Interviewer: The target is the cupin domain-containing protein WbuC, a bacterial cupin fold metalloprotein.

Target sequence: MIKVRKENDEVLYPEDDLVLVSAQDLDELKRRASLNPRRRIRLCAHRSPDDRLHEMVIVHMRECYVRPHKHLDKAESMLILEGEVDVVLFHEDGSLRQIIQMGAPGTGKIFYQRLSSSVYHCLLIRTEFLVFNEVIEGPFIRDNTVFPAWAPVEDAPAEFRARIDALIQSKEQ

Starting minibinder sequence: GETEAEAKARRKADRAPVRAIIRVLLGINERNLQIIANSPSDEKREQAKRDMATVQAILQILNDLLLILAGPDGPDDYYVH

Backbone model:
């Protein structure tokens, strides 16, 4: 494992200014995600929330609730390294806007996206693990992440997935 | 007094009734979304939109209440996915 400082159980920062991540590091991130109550962890390649460029290697498990949210005035990108995910985009009222089926390059699915507008979105992890790199503009400003009323603060991942799958099935009719 | 583990359990127990109400309201919201998407009646679709606005106002209040009751346990969802 590269040398890290643990900010909390879900957030790691590097101790070195050159950040190198190997498959062995990903295995350790997966192990830690499996022990976390929310089934996720991120390794930040940037040194602090004040940095102007935030880059992270993130592990989410299928049991992770990724709360629908949007970012104000920030561009973000997502590159899938392992696994498959549906990125769900919503209209302001919570109705389905678009589904982007993504997966690692070997799957033949879309593996890269960049979003530069404020659109509500969430992730439906379709494999046991999802590993991805995320890049987003910094610095971190808490009030620039917005949650809609129809996205509960806490949700059971299986119930959340079922509700979104029902919306998907309804739209496909 | 109360240990940290006991405090976490108490705060979780305090939130359970609020989560149950939210689950019901999300079901109502889902039904309204289906009416908006699928009903041939303009009147029914417009009523569902009004009903959904009411449900979402209540959901906002309950989400705020969840955060108050969670206190230090509140999820850190603000940064990234």
């Amino acid at each position: 494992m590269i040398k890290v400082r643990k900010e909390n159980d879900e957030v790691l920062y590097p101790e070195d200014d050159l950040v190198l991540v190997s498959a062995q590091d990903l295995d350790e991130l997966k192990r830690r995600a499996s022990l976390n109550p929310r089934r996720r962890i991120r390794l930040c390649a940037h040194r602090s929330p004040d940095d102007r460029l935030h880059e992270m290697v993130i592990v989410h498990m299928r049991e992770c609730y990724v709360r629908p949210h949007k970012h104000l005035d920030k561009a973000e990108s997502m590159l899938i390294l392992e696994g498959e995910v549906d990125v769900v985009l919503f209209h302001e009222d919570g109705s389905l806007r678009q589904i982007i089926q993504m997966g690692a390059p070997g799957t033949g699915k879309i593996f890269y996206q960049r979003l530069s507008s404020s659109v509500y979105h969430c992730l439906l992890i379709r494999t046991e693990f999802l590993v991805f790199n995320e890049v987003i503009e910094g610095p971190f400003i808490r009030d620039n992440t917005v949650f809609p009323a129809w996205a509960p603060v806490e949700d059971a991942p299986a119930e959340f997935r079922a509700r979104i799958d029902a919306l998907i099935q309804s739209k496909e009719q | 007094g109360e240990t940290e583990a006991e405090a976490k359990a108490r705060r979780k127990a305090d939130r359970a009734p609020v989560r149950a109400i939210i689950r019901v309201l999300l079901g109502i919201n889902e039904r309204n979304l289906q009416i908006i998407a699928n009903s041939p009646s303009d009147e029914k679709r417009e009523q569902a939109k009004r009903d959904m606005a009411t449900v979402q106002a209540i959901l906002q209040i309950l989400n705020d209440l969840l955060l108050i009751l969670a206190g230090p346990d509140g999820p850190d969802d603000y940064y990234v996915h």

All structures and outcomes here are computational predictions, judged at the interface rather than measured.

The first trial is Q60Y, in the binder's second helix. What happens?

Designer: Q60 only grazes the target's A149. With tyrosine, predicted binding is greatly reduced, and the starting design remains the template. The variant cannot be placed reliably on the target, so it is only an inference that the ring is too bulky here.

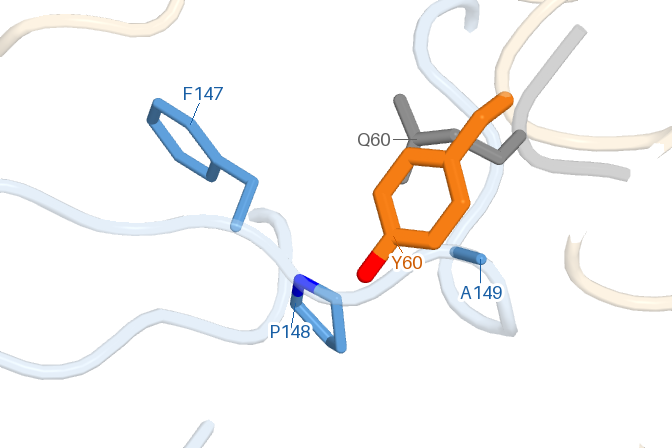
Q60Y beside target residues F147, P148 and A149, with the old side chain in gray, the new one in orange and the target's residues in blue. These views use one predicted model apiece and draw its polar contacts as dashes; some don't hold up in repeat predictions, and the text doesn't count them.

Interviewer: What about N63Y, one turn along that helix?

Designer: N63 hydrogen bonds to the target's backbone at A149 and V153 and rests against P152 and V153. The variant ranks far lower, and its position on the target is uncertain. Tyrosine probably cannot reproduce the bonds that the compact amide makes.

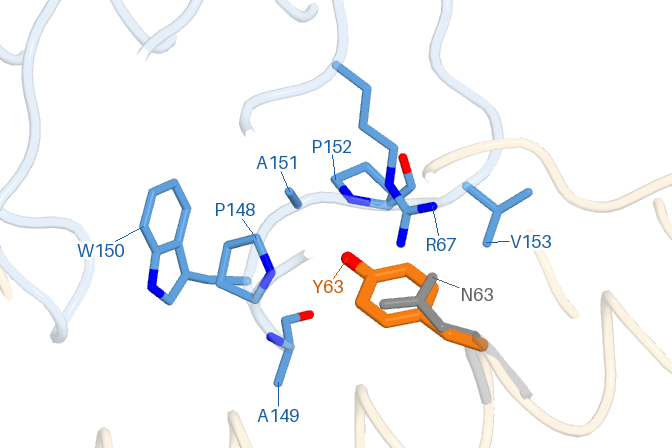
N63Y laid onto the template's pose, near target residues A149, P152 and V153.

Interviewer: And E30D, in the first helix?

Designer: E30 lightly brushes the target's R163 and A166. Predicted binding is improved, and this becomes the template. D30 makes only marginal contact with R163 and L167. Elsewhere, binder L26 gains contact with target W150, while binder Y79 loses hydrogen bonds to target H46 and H54. The shorter acid may let the helix settle differently, but the contacts offer no clear explanation.

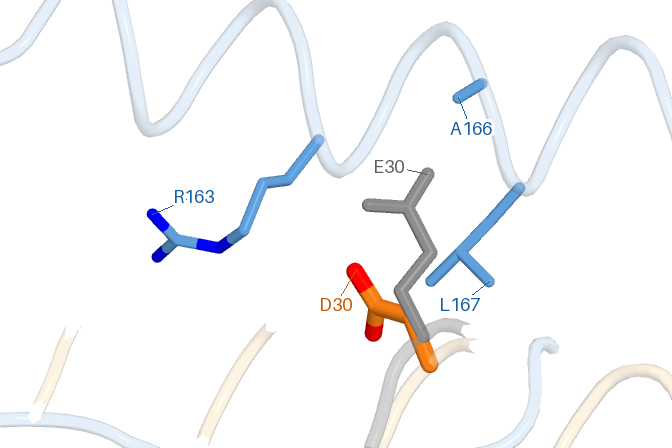
E30D with target residues R163, A166 and L167.

Interviewer: How does H81T fare, at the tip of the binder's tail?

Designer: H81 lies against the target's E134 and hydrogen bonds to it. Predicted binding is essentially unchanged, so histidine stays. Threonine keeps both interactions, touches target L123 and F132, and bonds through its backbone to H69 and H121. A small polar residue apparently serves about as well.

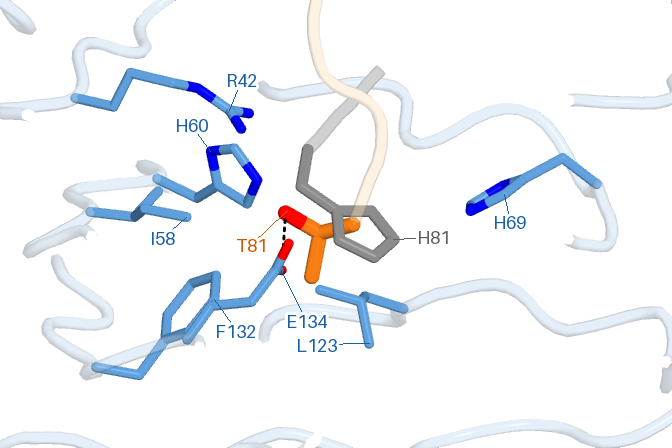
H81T among target residues H69, L123, F132 and E134.

Interviewer: What does L59M do in the second helix?

Designer: L59 sits against the target's A149. The variant ranks about level with the template and is not kept. Methionine contacts target W150 instead, while binder L26 loses that contact and binder Q60 picks up A149. The flexible chain seems to redistribute the packing without adding much.

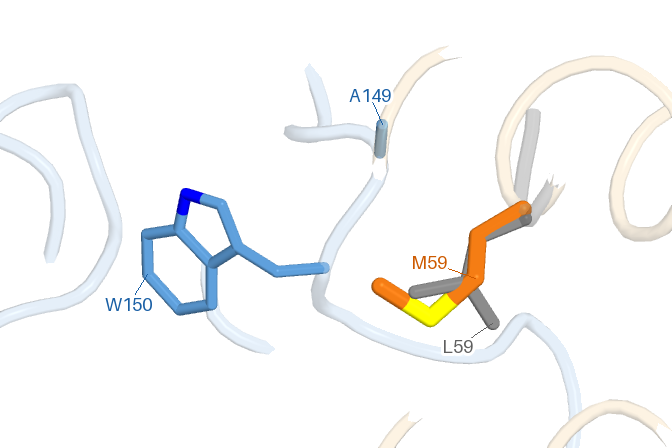
L59M beside target residues A149 and W150.

Interviewer: Back at the tail, what about H81Q?

Designer: This again replaces the histidine bonded to target E134. Predicted binding hardly moves, and the template stands. Glutamine touches E134 without the hydrogen bond, and its backbone bonds to target H69. That suggests the bond to E134 is replaceable.

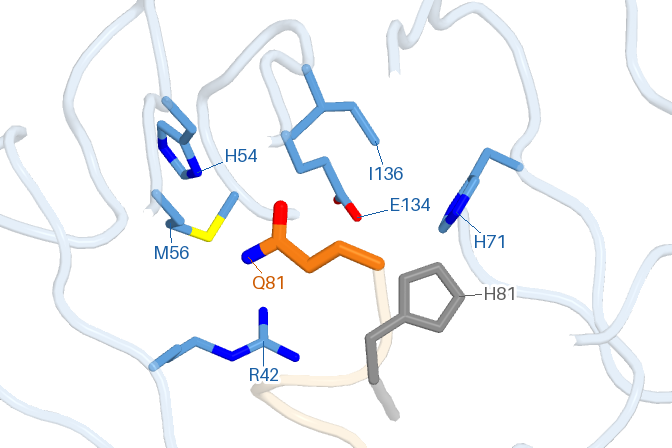
H81Q, with the old binder laid onto the new pose, near target residues H71, E134 and I136.

Interviewer: And Y78Q, in the same tail loop?

Designer: Y78 leans on the target's F140. The two designs rank about equally, so tyrosine remains. Glutamine also reaches F140, which implies that this contact does not require an aromatic ring.

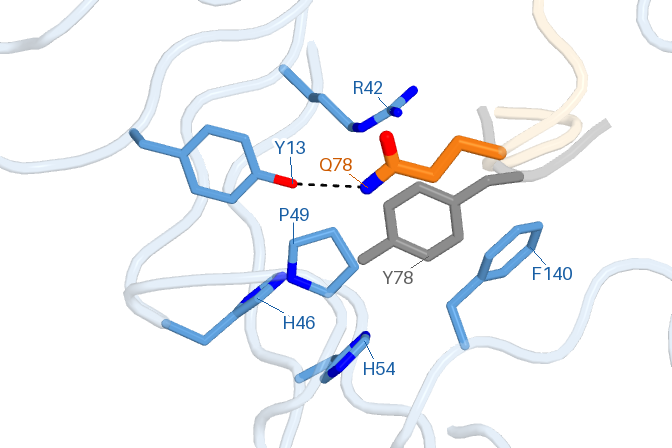
Y78Q with target residues including Y13, P49 and F140.

Interviewer: What happens with L26K, in the first helix?

Designer: L26 nestles against the target's W150, P152 and R163. Lysine is predicted to destabilize the complex severely and is dropped. No dependable arrangement emerges to show its contacts. A positive charge probably suits neither the nonpolar rings of tryptophan and proline nor the neighboring arginine.

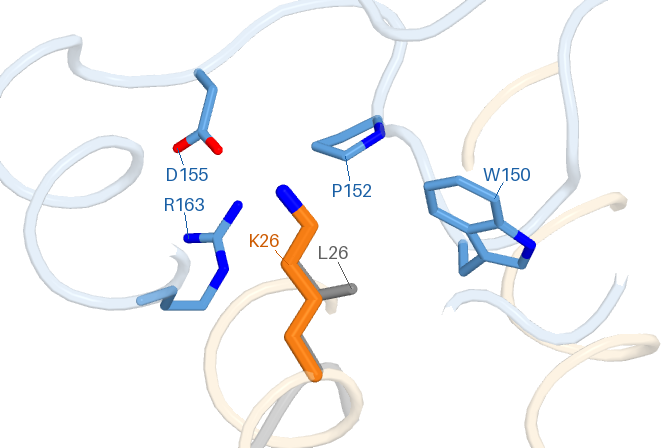
L26K laid onto the template's pose, near target residues W150, P152 and R163.

Interviewer: How about L59F?

Designer: The template's leucine contacts target A149. Phenylalanine is far inferior by the score, so leucine stays. The ring touches both A149 and W150, but binder L26 loses W150 and binder D77 loses its packing against target F147. Methionine also cost L26 that contact without a penalty, so the likelier problem is a rigid ring that cannot adapt to the space.

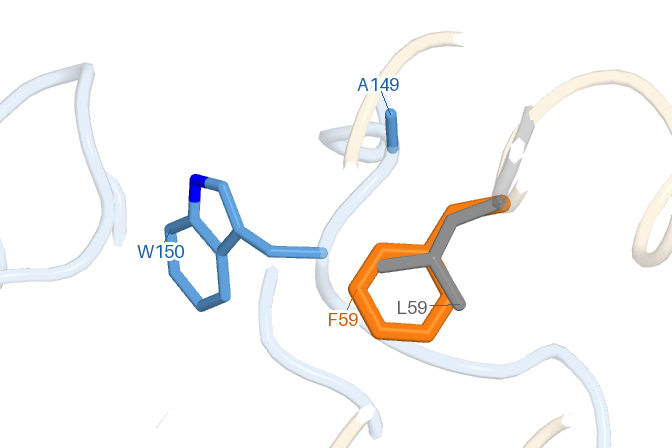
L59F beside target residues A149 and W150.

Interviewer: What does the substitution H81V do?

Designer: It removes the histidine that touches and hydrogen bonds to target E134. Predicted binding is about the same, and the template is retained. Valine meets target L123 and F132, with backbone bonds to H69 and H121. Since threonine, glutamine and valine are all tolerated, backbone contacts may matter more here than the side chain.

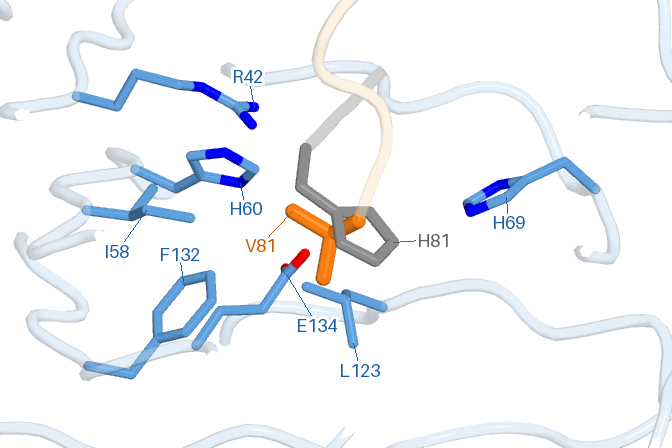
H81V among target residues H69, L123, F132 and E134.

Interviewer: And L33R, in the first helix?

Designer: L33 lies on a target loop at G94 and S95. Arginine is predicted to weaken binding greatly and is not carried forward. It keeps those contacts and bonds to the backbone of target D93, but comes close to the positive R163. Binder Q56 loses its own bond to D93, and binder M52 and L26 lose contact with D93 and P152, respectively. Repulsion and disturbed neighbors probably outweigh the new bond.

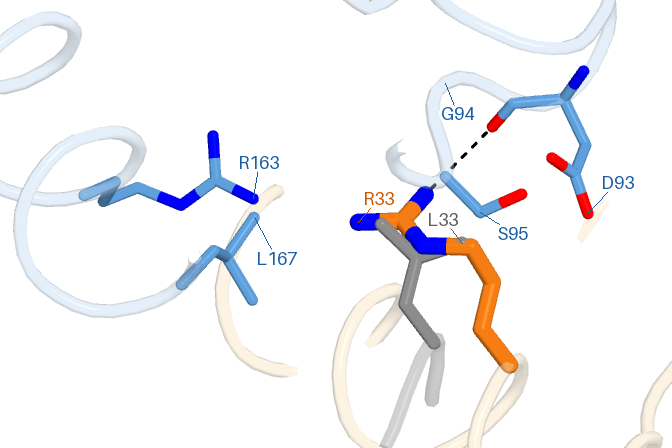
L33R with target residues D93, G94, S95 and R163.

Interviewer: What about Y78R, in the tail?

Designer: The tyrosine rests on target F140. Arginine ranks higher and joins E30D in the template. It keeps F140, adds target P49 and forms a salt bridge with target E7, although the target's R142 is nearby. Glutamine kept F140 without a gain, so the charge pairing is the likely benefit.

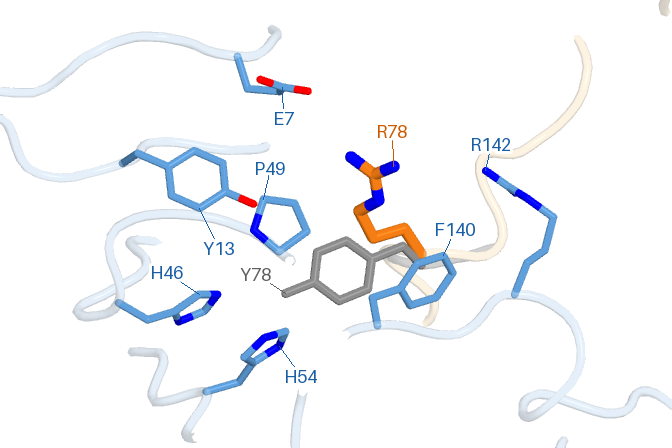
Y78R among target residues E7, P49, F140 and R142.

Interviewer: How does L33V compare with that template?

Designer: L33 now touches the target's G94, S95 and L167. There is little difference in predicted binding, and leucine is kept. Valine retains only S95, but binder D30 forms a salt bridge with target R163, and binder Q34 hydrogen bonds to target S170. Those gains may offset the lost packing.

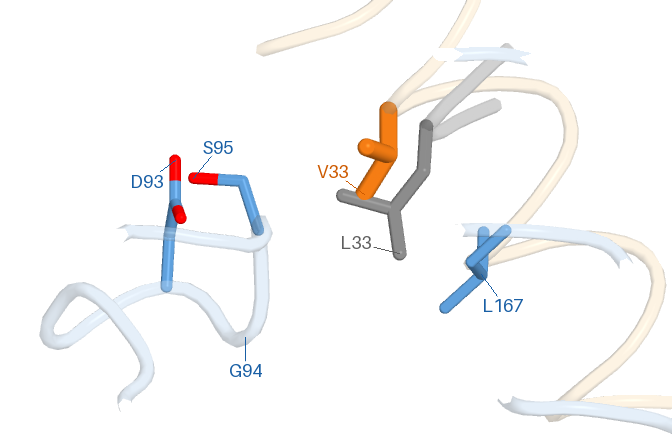
L33V beside target residues G94, S95 and L167.

Interviewer: What happens with N63S, in the second helix?

Designer: N63 bridges the target's backbone at A149 and V153 while touching P152 and V153. Predicted binding is sharply reduced, so asparagine stays. Serine only skims target R67, P152 and V153 and makes neither hydrogen bond. Taken with the tyrosine result, this suggests that the site needs asparagine's particular reach and its ability both to donate and to accept a bond.

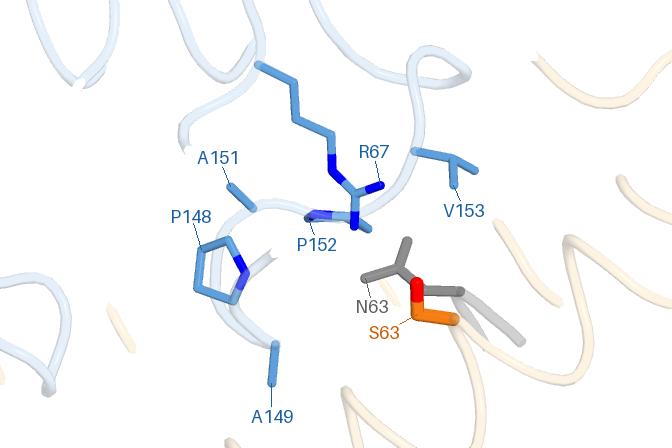
N63S with target residues R67, A149, P152 and V153.

Interviewer: And R15K, in the first helix?

Designer: R15 lies along the target's E154 and forms a salt bridge with it. Lysine ranks lower and is not adopted. The salt bridge survives, but the packing goes. The binder's tail also shifts its contacts, with V80 and H81 losing backbone bonds to target R40 and H60. Arginine's broad, flat end may hold E154 in a way that charge alone cannot.

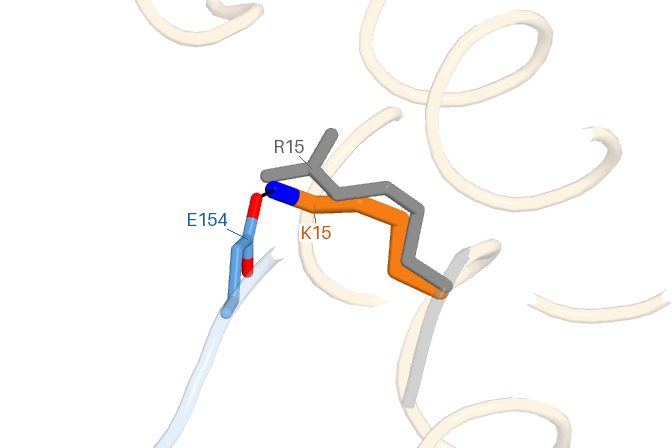
R15K beside target residue E154.

Interviewer: What does M52L do, in the second helix?

Designer: M52 contacts the target's D93. Leucine is predicted to stabilize the complex and enters the template. It still touches D93, which binder L33 now reaches too, and binder D30 gains a salt bridge with target R163. That bridge also appeared with L33V without a net gain, so it may be only part of the reason. The less flexible leucine may help both helices seat against the loop.

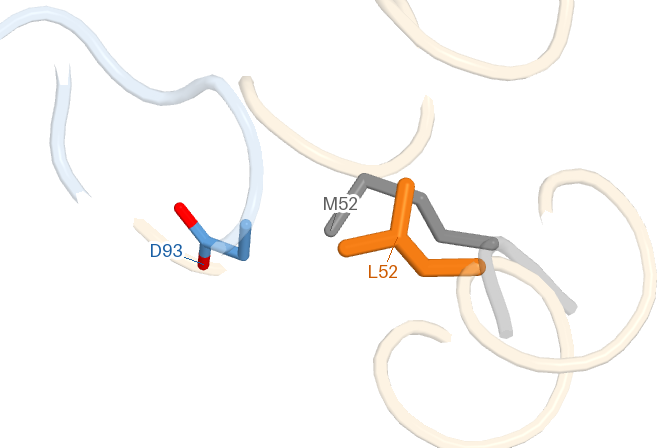
M52L beside target residue D93.

Interviewer: Which design ranks highest overall?

Designer: The one carrying E30D/M52L/Y78R. It ranks far above the start, and its interface is predicted with confidence.

Final sequence: GETEAEAKARRKADRAPVRAIIRVLLGINDRNLQIIANSPSDEKREQAKRDLATVQAILQILNDLLLILAGPDGPDDRYVH

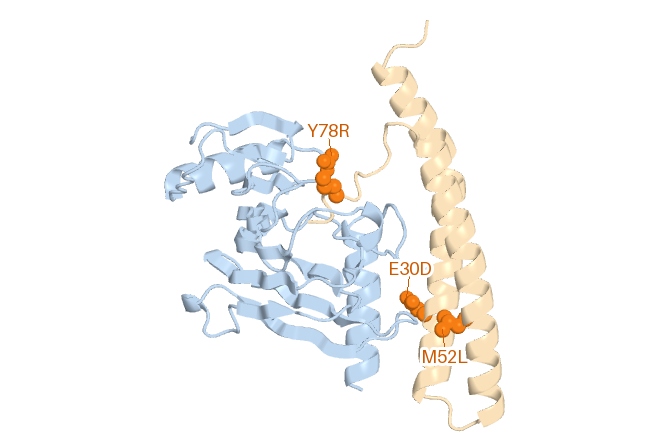
The whole final complex, with the target in pale blue, the binder in pale orange and the side chains that differ from the start as orange spheres.

Interviewer: What does this target want from a binder?

Designer: The predictions favor a close fit to the target's loop from A149 to E154. On the binder, that means asparagine at 63 to bond with the backbone, leucine at 26 against W150 and P152, and arginine at 15 against E154. Position 59 takes leucine or methionine.

Nearby, they favor aspartate at binder position 30, facing target R163, and leucine at 52, against target D93. Position 33 accepts leucine or valine. Binder Q56 also bonds to D93's backbone in the final model, though no substitution tests its importance. In the tail, arginine at 78 is preferred, probably for pairing with target E7, while 81 tolerates varied side chains.

The predictions argue against aromatic rings at binder positions 59, 60 and 63, positive charges at 26 and 33 near the target's R163, and shortening N63 to serine or R15 to lysine.